Engineer: The target is phosphoribosylglycinamide formyltransferase from Bacteroidota: MINIAIFASGGGSNSEIIIKHLPKLLQEKNTVAKVALILTNNANAGVLKIALANNIPTAILNLKDKTDDEVNETYFTFLKQHNITFIVLAGYLKKIPTAVINAYPQKIINIHPALLPAYGGAGMYGMHVHDAVVAANETQSGITIHFVDEVYDHGKIIFQATCLLEEGETGTSLAKKVLALEHENYSNVISYIISNFL

The starting nanobody is: QVQLVESGGGLVQPGGRLRLSCAASGFTFIGFFTQWYRQSPGTERELVAAITGGGDLTDYGDSVKGRFTISRDNAKTTVYLEMNSLKPEDTATYYCSAFSGSKTYWGRGTQVTVSS

In silico complex, binder last:
Amino acid sequence: MINIAIFASGGGSNSEIIIKHLPKLLQEKNTVAKVALILTNNANAGVLKIALANNIPTAILNLKDKTDDEVNETYFTFLKQHNITFIVLAGYLKKIPTAVINAYPQKIINIHPALLPAYGGAGMYGMHVHDAVVAANETQSGITIHFVDEVYDHGKIIFQATCLLEEGETGTSLAKKVLALEHENYSNVISYIISNFL
Amino acid sequence: QVQLVESGGGLVQPGGRLRLSCAASGFTFIGFFTQWYRQSPGTERELVAAITGGGDLTDYGDSVKGRFTISRDNAKTTVYLEMNSLKPEDTATYYCSAFSGSKTYWGRGTQVTVSS
């Protein structure tokens, strides 16, 4: 049994697709898996409503005014409680503690809405990415799925998919294109990783 | 347009070695998983080896584990299959494939024949 935690900070559209589609994809590959936990740092995150609607347990982290050891304990309490073996980041805005990364080697993946190594790093999330891509007059953008290491967006690349910028592209219109790529690809890629490499 | 071209097949004696190459073009190479499959006449294609876009994870079919090694050179847009300790049952057409997240692309194949 592969118990998957999804870490998210926001609305959770990727989380919803993963919850609904990933177990079916893995069953087709003879792998028994489930989304066992939705974890968030934001008590107001839209993903919590999605978790409730799908009967997925949730964890709301309170990280304010905690030492590194206390932060580590907070993560491990929920991860152990739900027997988590694989971690998927989907719009999670907090840095993953080194202790968690070391406990889940090659078991934590993220999706970034750009073609890394370009447009990665601290502060490069959400609309900031798309606005920067458009401002640079890039001809293409896309998504990158990668392993998580100690530095934001520096983990080894697993998969990329691209889209073209059209004349008159805005940050908003590009964001929609890139989000569609995320929805189309993330569950398939997660399924492939788990079934073929774990 | 995605293109995959296999090479390096041939005739080899049992216990021998071969290195297959798969040259790729027409896509963002690091962004795709790549695999080697093989097929003998009258059989279904079977997975031989798989590798992630960055090269960090590999997997192998049970019959080749320990004898074959998949690798990739993303600068050369090429995937390799090192085949050691070859056996007559390894005789097959070997196909390179690439998975785009939604579609699988195939090369034309290269023949490997293991015979004394």

With each chain numbered sequentially, how does it sit?

Analyst: All structures and binding outcomes here are computed, and none has been measured. Binder Gly31 in CDR1, and Gly53 and Gly54 in CDR2, form backbone hydrogen bonds with the target strand from Ile157 to Gln160. Binder Phe33 lies among hydrophobic residues of that strand and a neighboring helix, where target Tyr192 meets binder Gln35 and Phe99.

Engineer: Binder Thr34 in CDR1 has no steady target contact. True or false: with T34M, the nanobody no longer binds as well.

Analyst: False; it is predicted to bind far better, and this mutant becomes the parent for further replacements. Met34 has no steady contact either, though binder Thr28 now meets target Thr162. The contacts hardly explain the gain; methionine may support the loop from within.

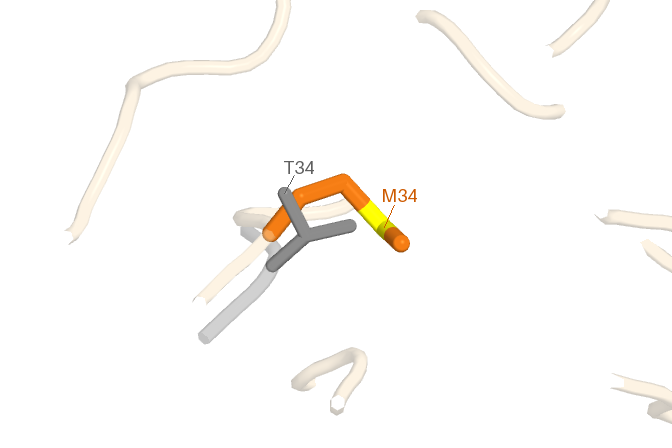
T34M, with the old side chain gray and the new orange; target residues, otherwise blue, are too distant to be drawn. These views use one predicted model apiece and draw its polar contacts as dashes; the text follows the consensus of the predictions, so the two can differ.

Engineer: Binder Ile30 in CDR1 touches target Ile157, and Phe99 in CDR3 touches target Tyr192. If I30V/F99M went in, would the complex be more or less stable?

Analyst: Far less stable in the prediction, so the parent stays. Val30 only grazes target Ile157 and Gln160, while Met99 still meets Tyr192. Shorter reach or the lost aromatic ring could be responsible.

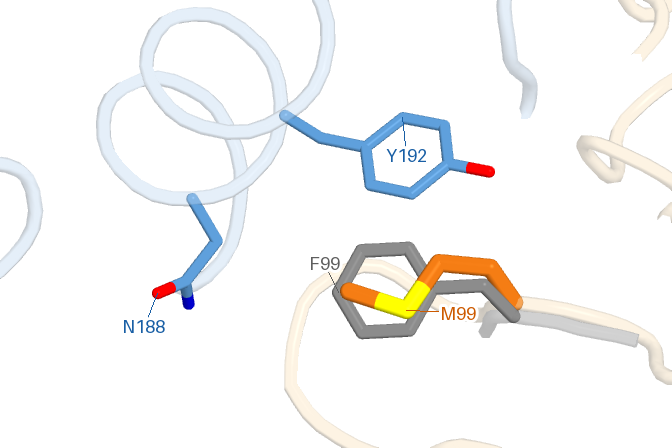
F99M with target Asn188 and Tyr192.

Engineer: Binder Asp59 in CDR2 rests against target Phe197. Suppose D59H were present. Would this be a poorer binder?

Analyst: No, it is predicted to be a better one, and becomes the parent. His59 lies against target Asn196 and Phe197 and hydrogen-bonds to the Asn196 backbone. A ring that can donate a hydrogen bond probably suits this helix end better than a carboxylate.

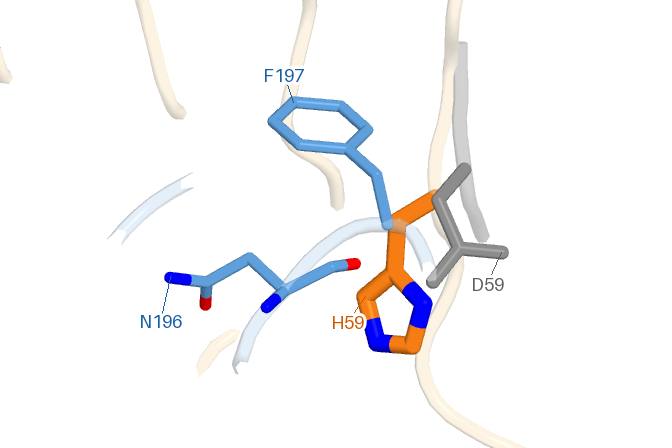
D59H with target Asn196 and Phe197.

Engineer: Binder Gln35 in CDR1 touches and hydrogen-bonds to target Tyr192. Would Q35V strengthen the grip?

Analyst: No, it greatly weakens the modelled grip and is dropped. Val35 scarcely reaches Tyr192 and its side chain cannot hydrogen-bond, so glutamine's length and polar tip both seem useful.

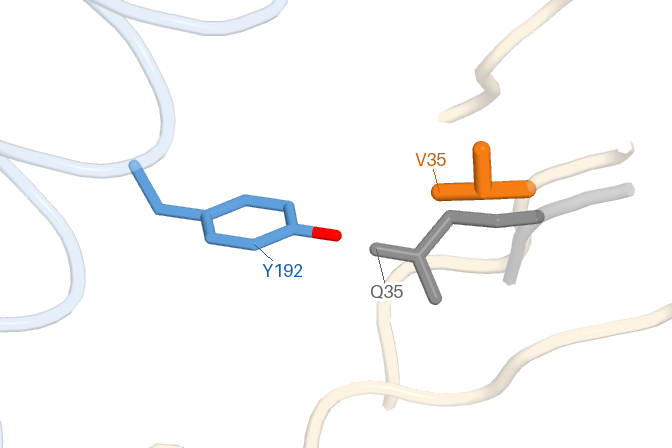
Q35V with target Tyr192.

Engineer: Binder Gly53 pairs its backbone with target Ile158. Could G53V boost binding?

Analyst: No, it is expected to reduce binding sharply, so the parent stands. Val53 only brushes target Ile158, Phe159 and Gln160. Its backbone bond disappears, as do those of binder Gly31 and Gly54. The branched side chain probably pushes the loops off the strand.

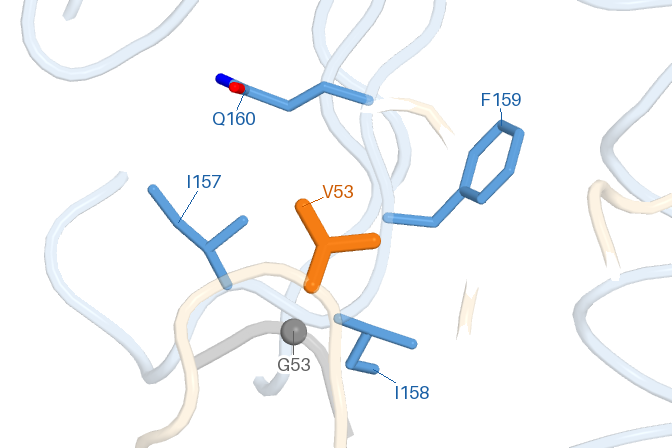
G53V with target Ile157, Ile158, Phe159 and Gln160.

Engineer: Binder Phe33 contacts target Ile158, Phe159, Val189, Tyr192, Ile193 and Phe197. Binder Gln35 bonds to Tyr192, and Asp56 in CDR2 touches target Lys156. Would F33I/Q35W/D56K count as affinity-maturing?

Analyst: No, it erodes predicted affinity severely and is discarded. No reliable bound arrangement emerges. Reshaping the hydrophobic contact, crowding Tyr192 or placing a positive charge beside Lys156 could each contribute.

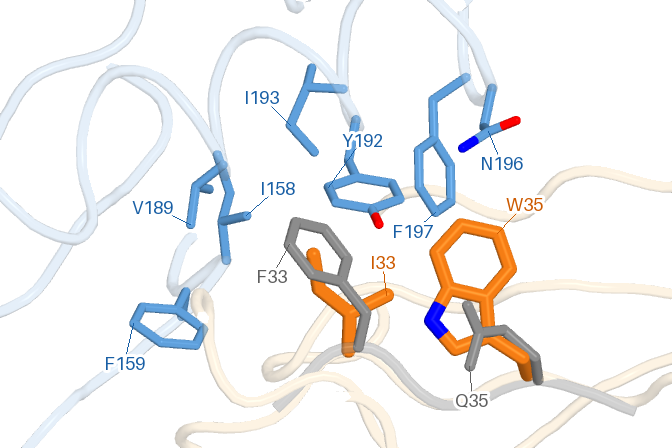
F33I/Q35W with target residues including Phe159, Tyr192 and Phe197.

Engineer: Back to binder Gly53 and its backbone bond to target Ile158. True or false: with G53Q, the nanobody no longer binds as well as the parent.

Analyst: True, it is predicted to bind far less well and is not kept. Gln53 reaches target Phe159 and bonds to the Gln160 backbone, but the original strand bonds from binder positions 31, 53 and 54 vanish. New side-chain contacts apparently cannot repay the pairing that this much bulk disrupts.

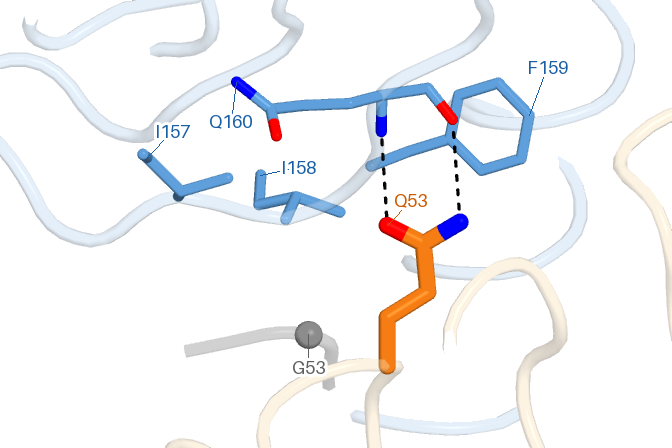
G53Q with target Ile157, Ile158, Phe159 and Gln160.

Engineer: Binder Ile51 in CDR2 grazes target Phe197, and Ser100 in CDR3 grazes target Phe159 and Asn185. With I51M/S100M, would the complex be more or less stable?

Analyst: Much less stable, as computed, so the parent remains. Met51 has no steady contact and Met100 stays marginal. Binder Phe32 and Phe99 actually gain contacts, so the interface does not explain the loss.

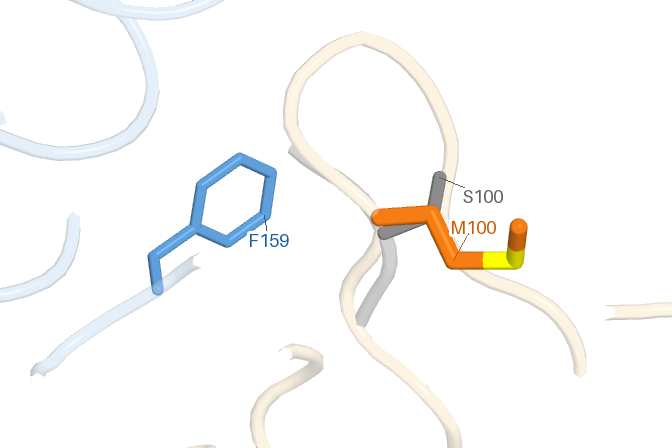
S100M with target Phe159.

Engineer: Binder Phe33 sits in the hydrophobic patch between the target's strand and helix. Suppose F33Y were present. Would the binder be poorer?

Analyst: Yes, far poorer by prediction, and the parent is retained. The mutant has no dependable placement on the target. The added hydroxyl may lack room or a hydrogen-bonding partner in that patch.

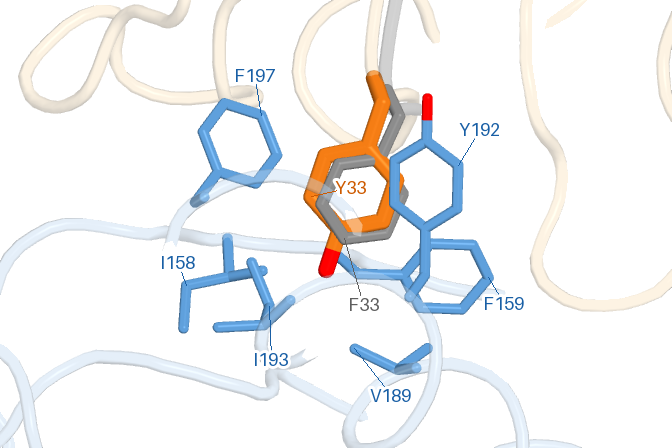
F33Y with target Ile158, Phe159, Val189, Tyr192, Ile193 and Phe197.

Engineer: Take that same Phe33 together with binder Gly54, whose backbone pairs with target Ile157. Would F33P/G54S strengthen the grip?

Analyst: Yes, it strengthens predicted binding, giving a new parent. Pro33 keeps only target Phe159 and Tyr192. Ser54 preserves the pairing, rests against Ile157 and adds another bond to its backbone. Binder Gly53 also bonds to Ile157, and Phe99 gains target Asn188 and Val189, though binder His59 loses its hydrogen bond. Proline may stiffen CDR1 while serine secures the strand, but neither can be credited alone.

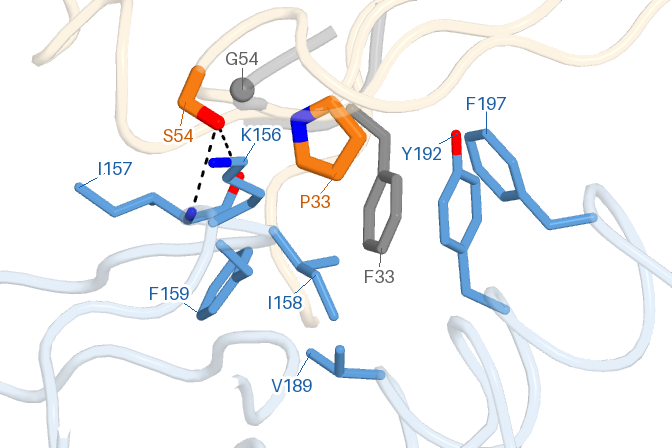
F33P/G54S with target residues including Ile157, Phe159 and Tyr192.

Engineer: Binder Gly31 pairs with target Gln160, Gly53 pairs with target Ile157 and Ile158, and Ser102 in CDR3 brushes target Asn188. Would G31M/G53A/S102T be affinity-maturing?

Analyst: Yes, it matures computed affinity and becomes the parent. Met31 keeps its backbone bond and lies along target Gln160 and Thr162. Ala53 keeps both bonds, suggesting a methyl fits where valine and glutamine do not. Thr102 meets target Glu184. Binder Phe32 gains target Phe159, and framework Tyr37 bonds to target Asn196. Extra contact around intact strand pairing plausibly explains the combined gain.

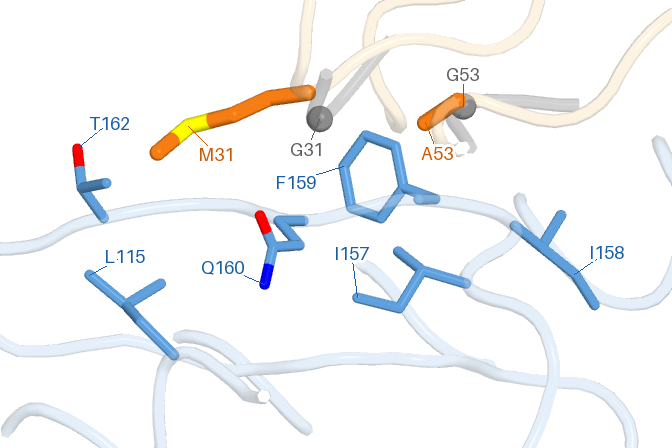
G31M/G53A with target residues including Ile157, Ile158, Gln160 and Thr162.

Engineer: Binder Pro33 touches target Phe159 and Tyr192. True or false: with P33S, the nanobody no longer binds as well as the parent.

Analyst: True, predicted binding is far weaker, so proline stays. No convincing complex emerges. Serine is polar and more flexible, so it probably offers those aromatic rings little and loosens the loop.

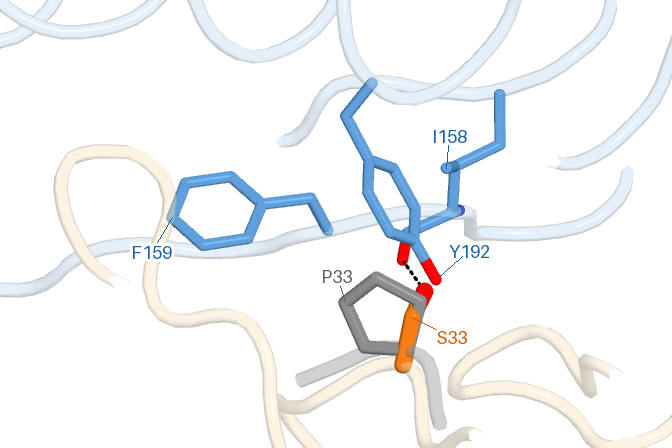
P33S with target Ile158, Phe159 and Tyr192.

Engineer: Binder Ser54 hydrogen-bonds to target Ile157, while Ser100 skims target Phe159 and Asn185. If S54L/S100K went in, would the complex be more or less stable?

Analyst: It is predicted to be far less stable, leaving the parent unchanged. There is no trustworthy arrangement to inspect. Leucine removes the hydroxyl and may crowd the strand, but the lysine could also be responsible.

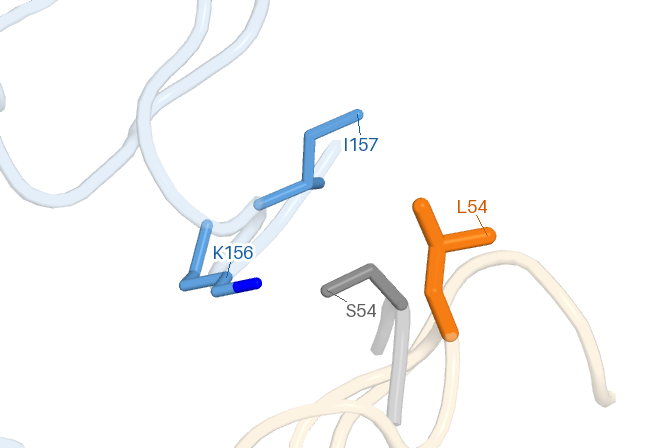
S54L with target Lys156 and Ile157.

Engineer: Binder Ala50 in CDR2 sits against target Asn196 and Phe197, and Ser100 again only skims the target. Could A50I/S100F boost binding?

Analyst: No, it is expected to reduce binding greatly and is set aside. Ile50 touches the same residues, and Phe100 remains marginal. Binder Tyr37 loses its bond to Asn196, although His59 regains one to that residue's backbone. Crowding at the helix end is possible, but the contacts give no clear cause.

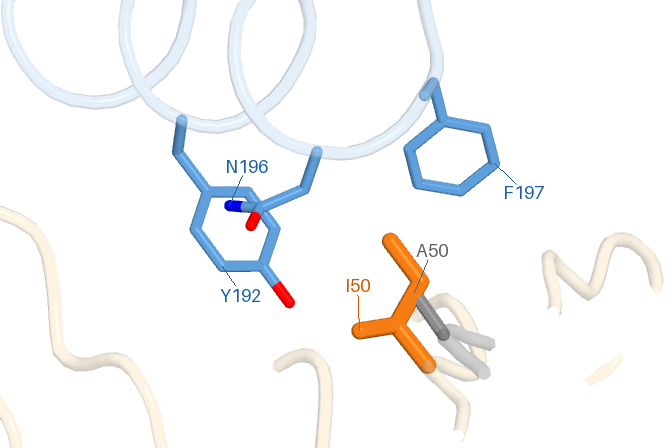
A50I with target Tyr192, Asn196 and Phe197.

Engineer: Binder Thr102 touches target Glu184. Suppose T102S were present. Would the binder be poorer?

Analyst: No, it is predicted to be about as good, and the parent keeps threonine. Ser102 gives up Glu184 and only brushes target Asn188. That suggests the earlier gain from G31M/G53A/S102T comes mainly from Met31, Ala53 or both.

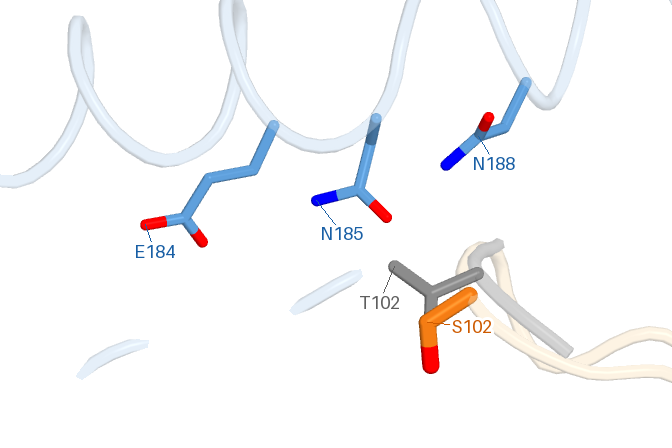
T102S with target Glu184, Asn185 and Asn188.

Engineer: Which design is best overall?

Analyst: The one carrying G31M/F33P/T34M/G53A/G54S/D59H/S102T, with a confidently modelled interface and far better predicted binding than the start: QVQLVESGGGLVQPGGRLRLSCAASGFTFIMFPMQWYRQSPGTERELVAAITASGDLTHYGDSVKGRFTISRDNAKTTVYLEMNSLKPEDTATYYCSAFSGTKTYWGRGTQVTVSS

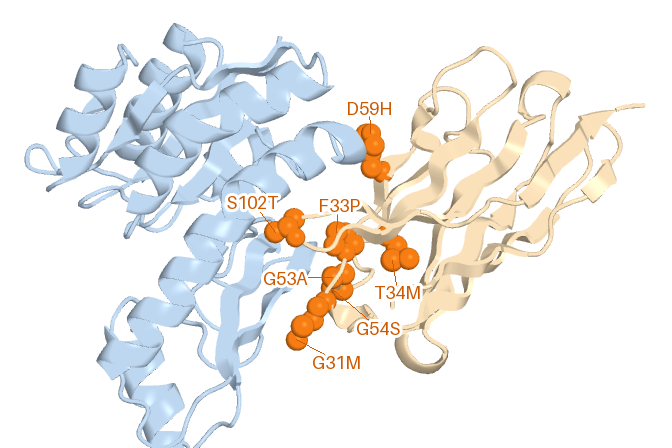
The final complex, with the target pale blue, the binder pale orange and side chains that differ from the start as orange spheres.

Engineer: What does this target want from a binder?

Analyst: The predictions favor backbone pairing between binder positions 31, 53 and 54 and the target strand from Ile157 to Gln160. Position 31 accommodates a long methionine, while 53 and 54 do best small, as alanine and serine. Against target Phe159 and Tyr192, binder position 33 accepts phenylalanine or, alongside Ser54, proline. Along the helix, the predictions favor binder Gln35 bonding to target Tyr192 and His59 beside target Asn196 and Phe197, with binder Phe99 retained. Binder Met34 helps without steady contact.

They argue against tyrosine or serine at 33, valine at 35, and valine or glutamine at 53. Larger residues at 50, 54 and 100 appear only in losing combinations, so those warnings are less certain. Above all, avoid trading the strand's backbone bonds for extra side-chain contacts.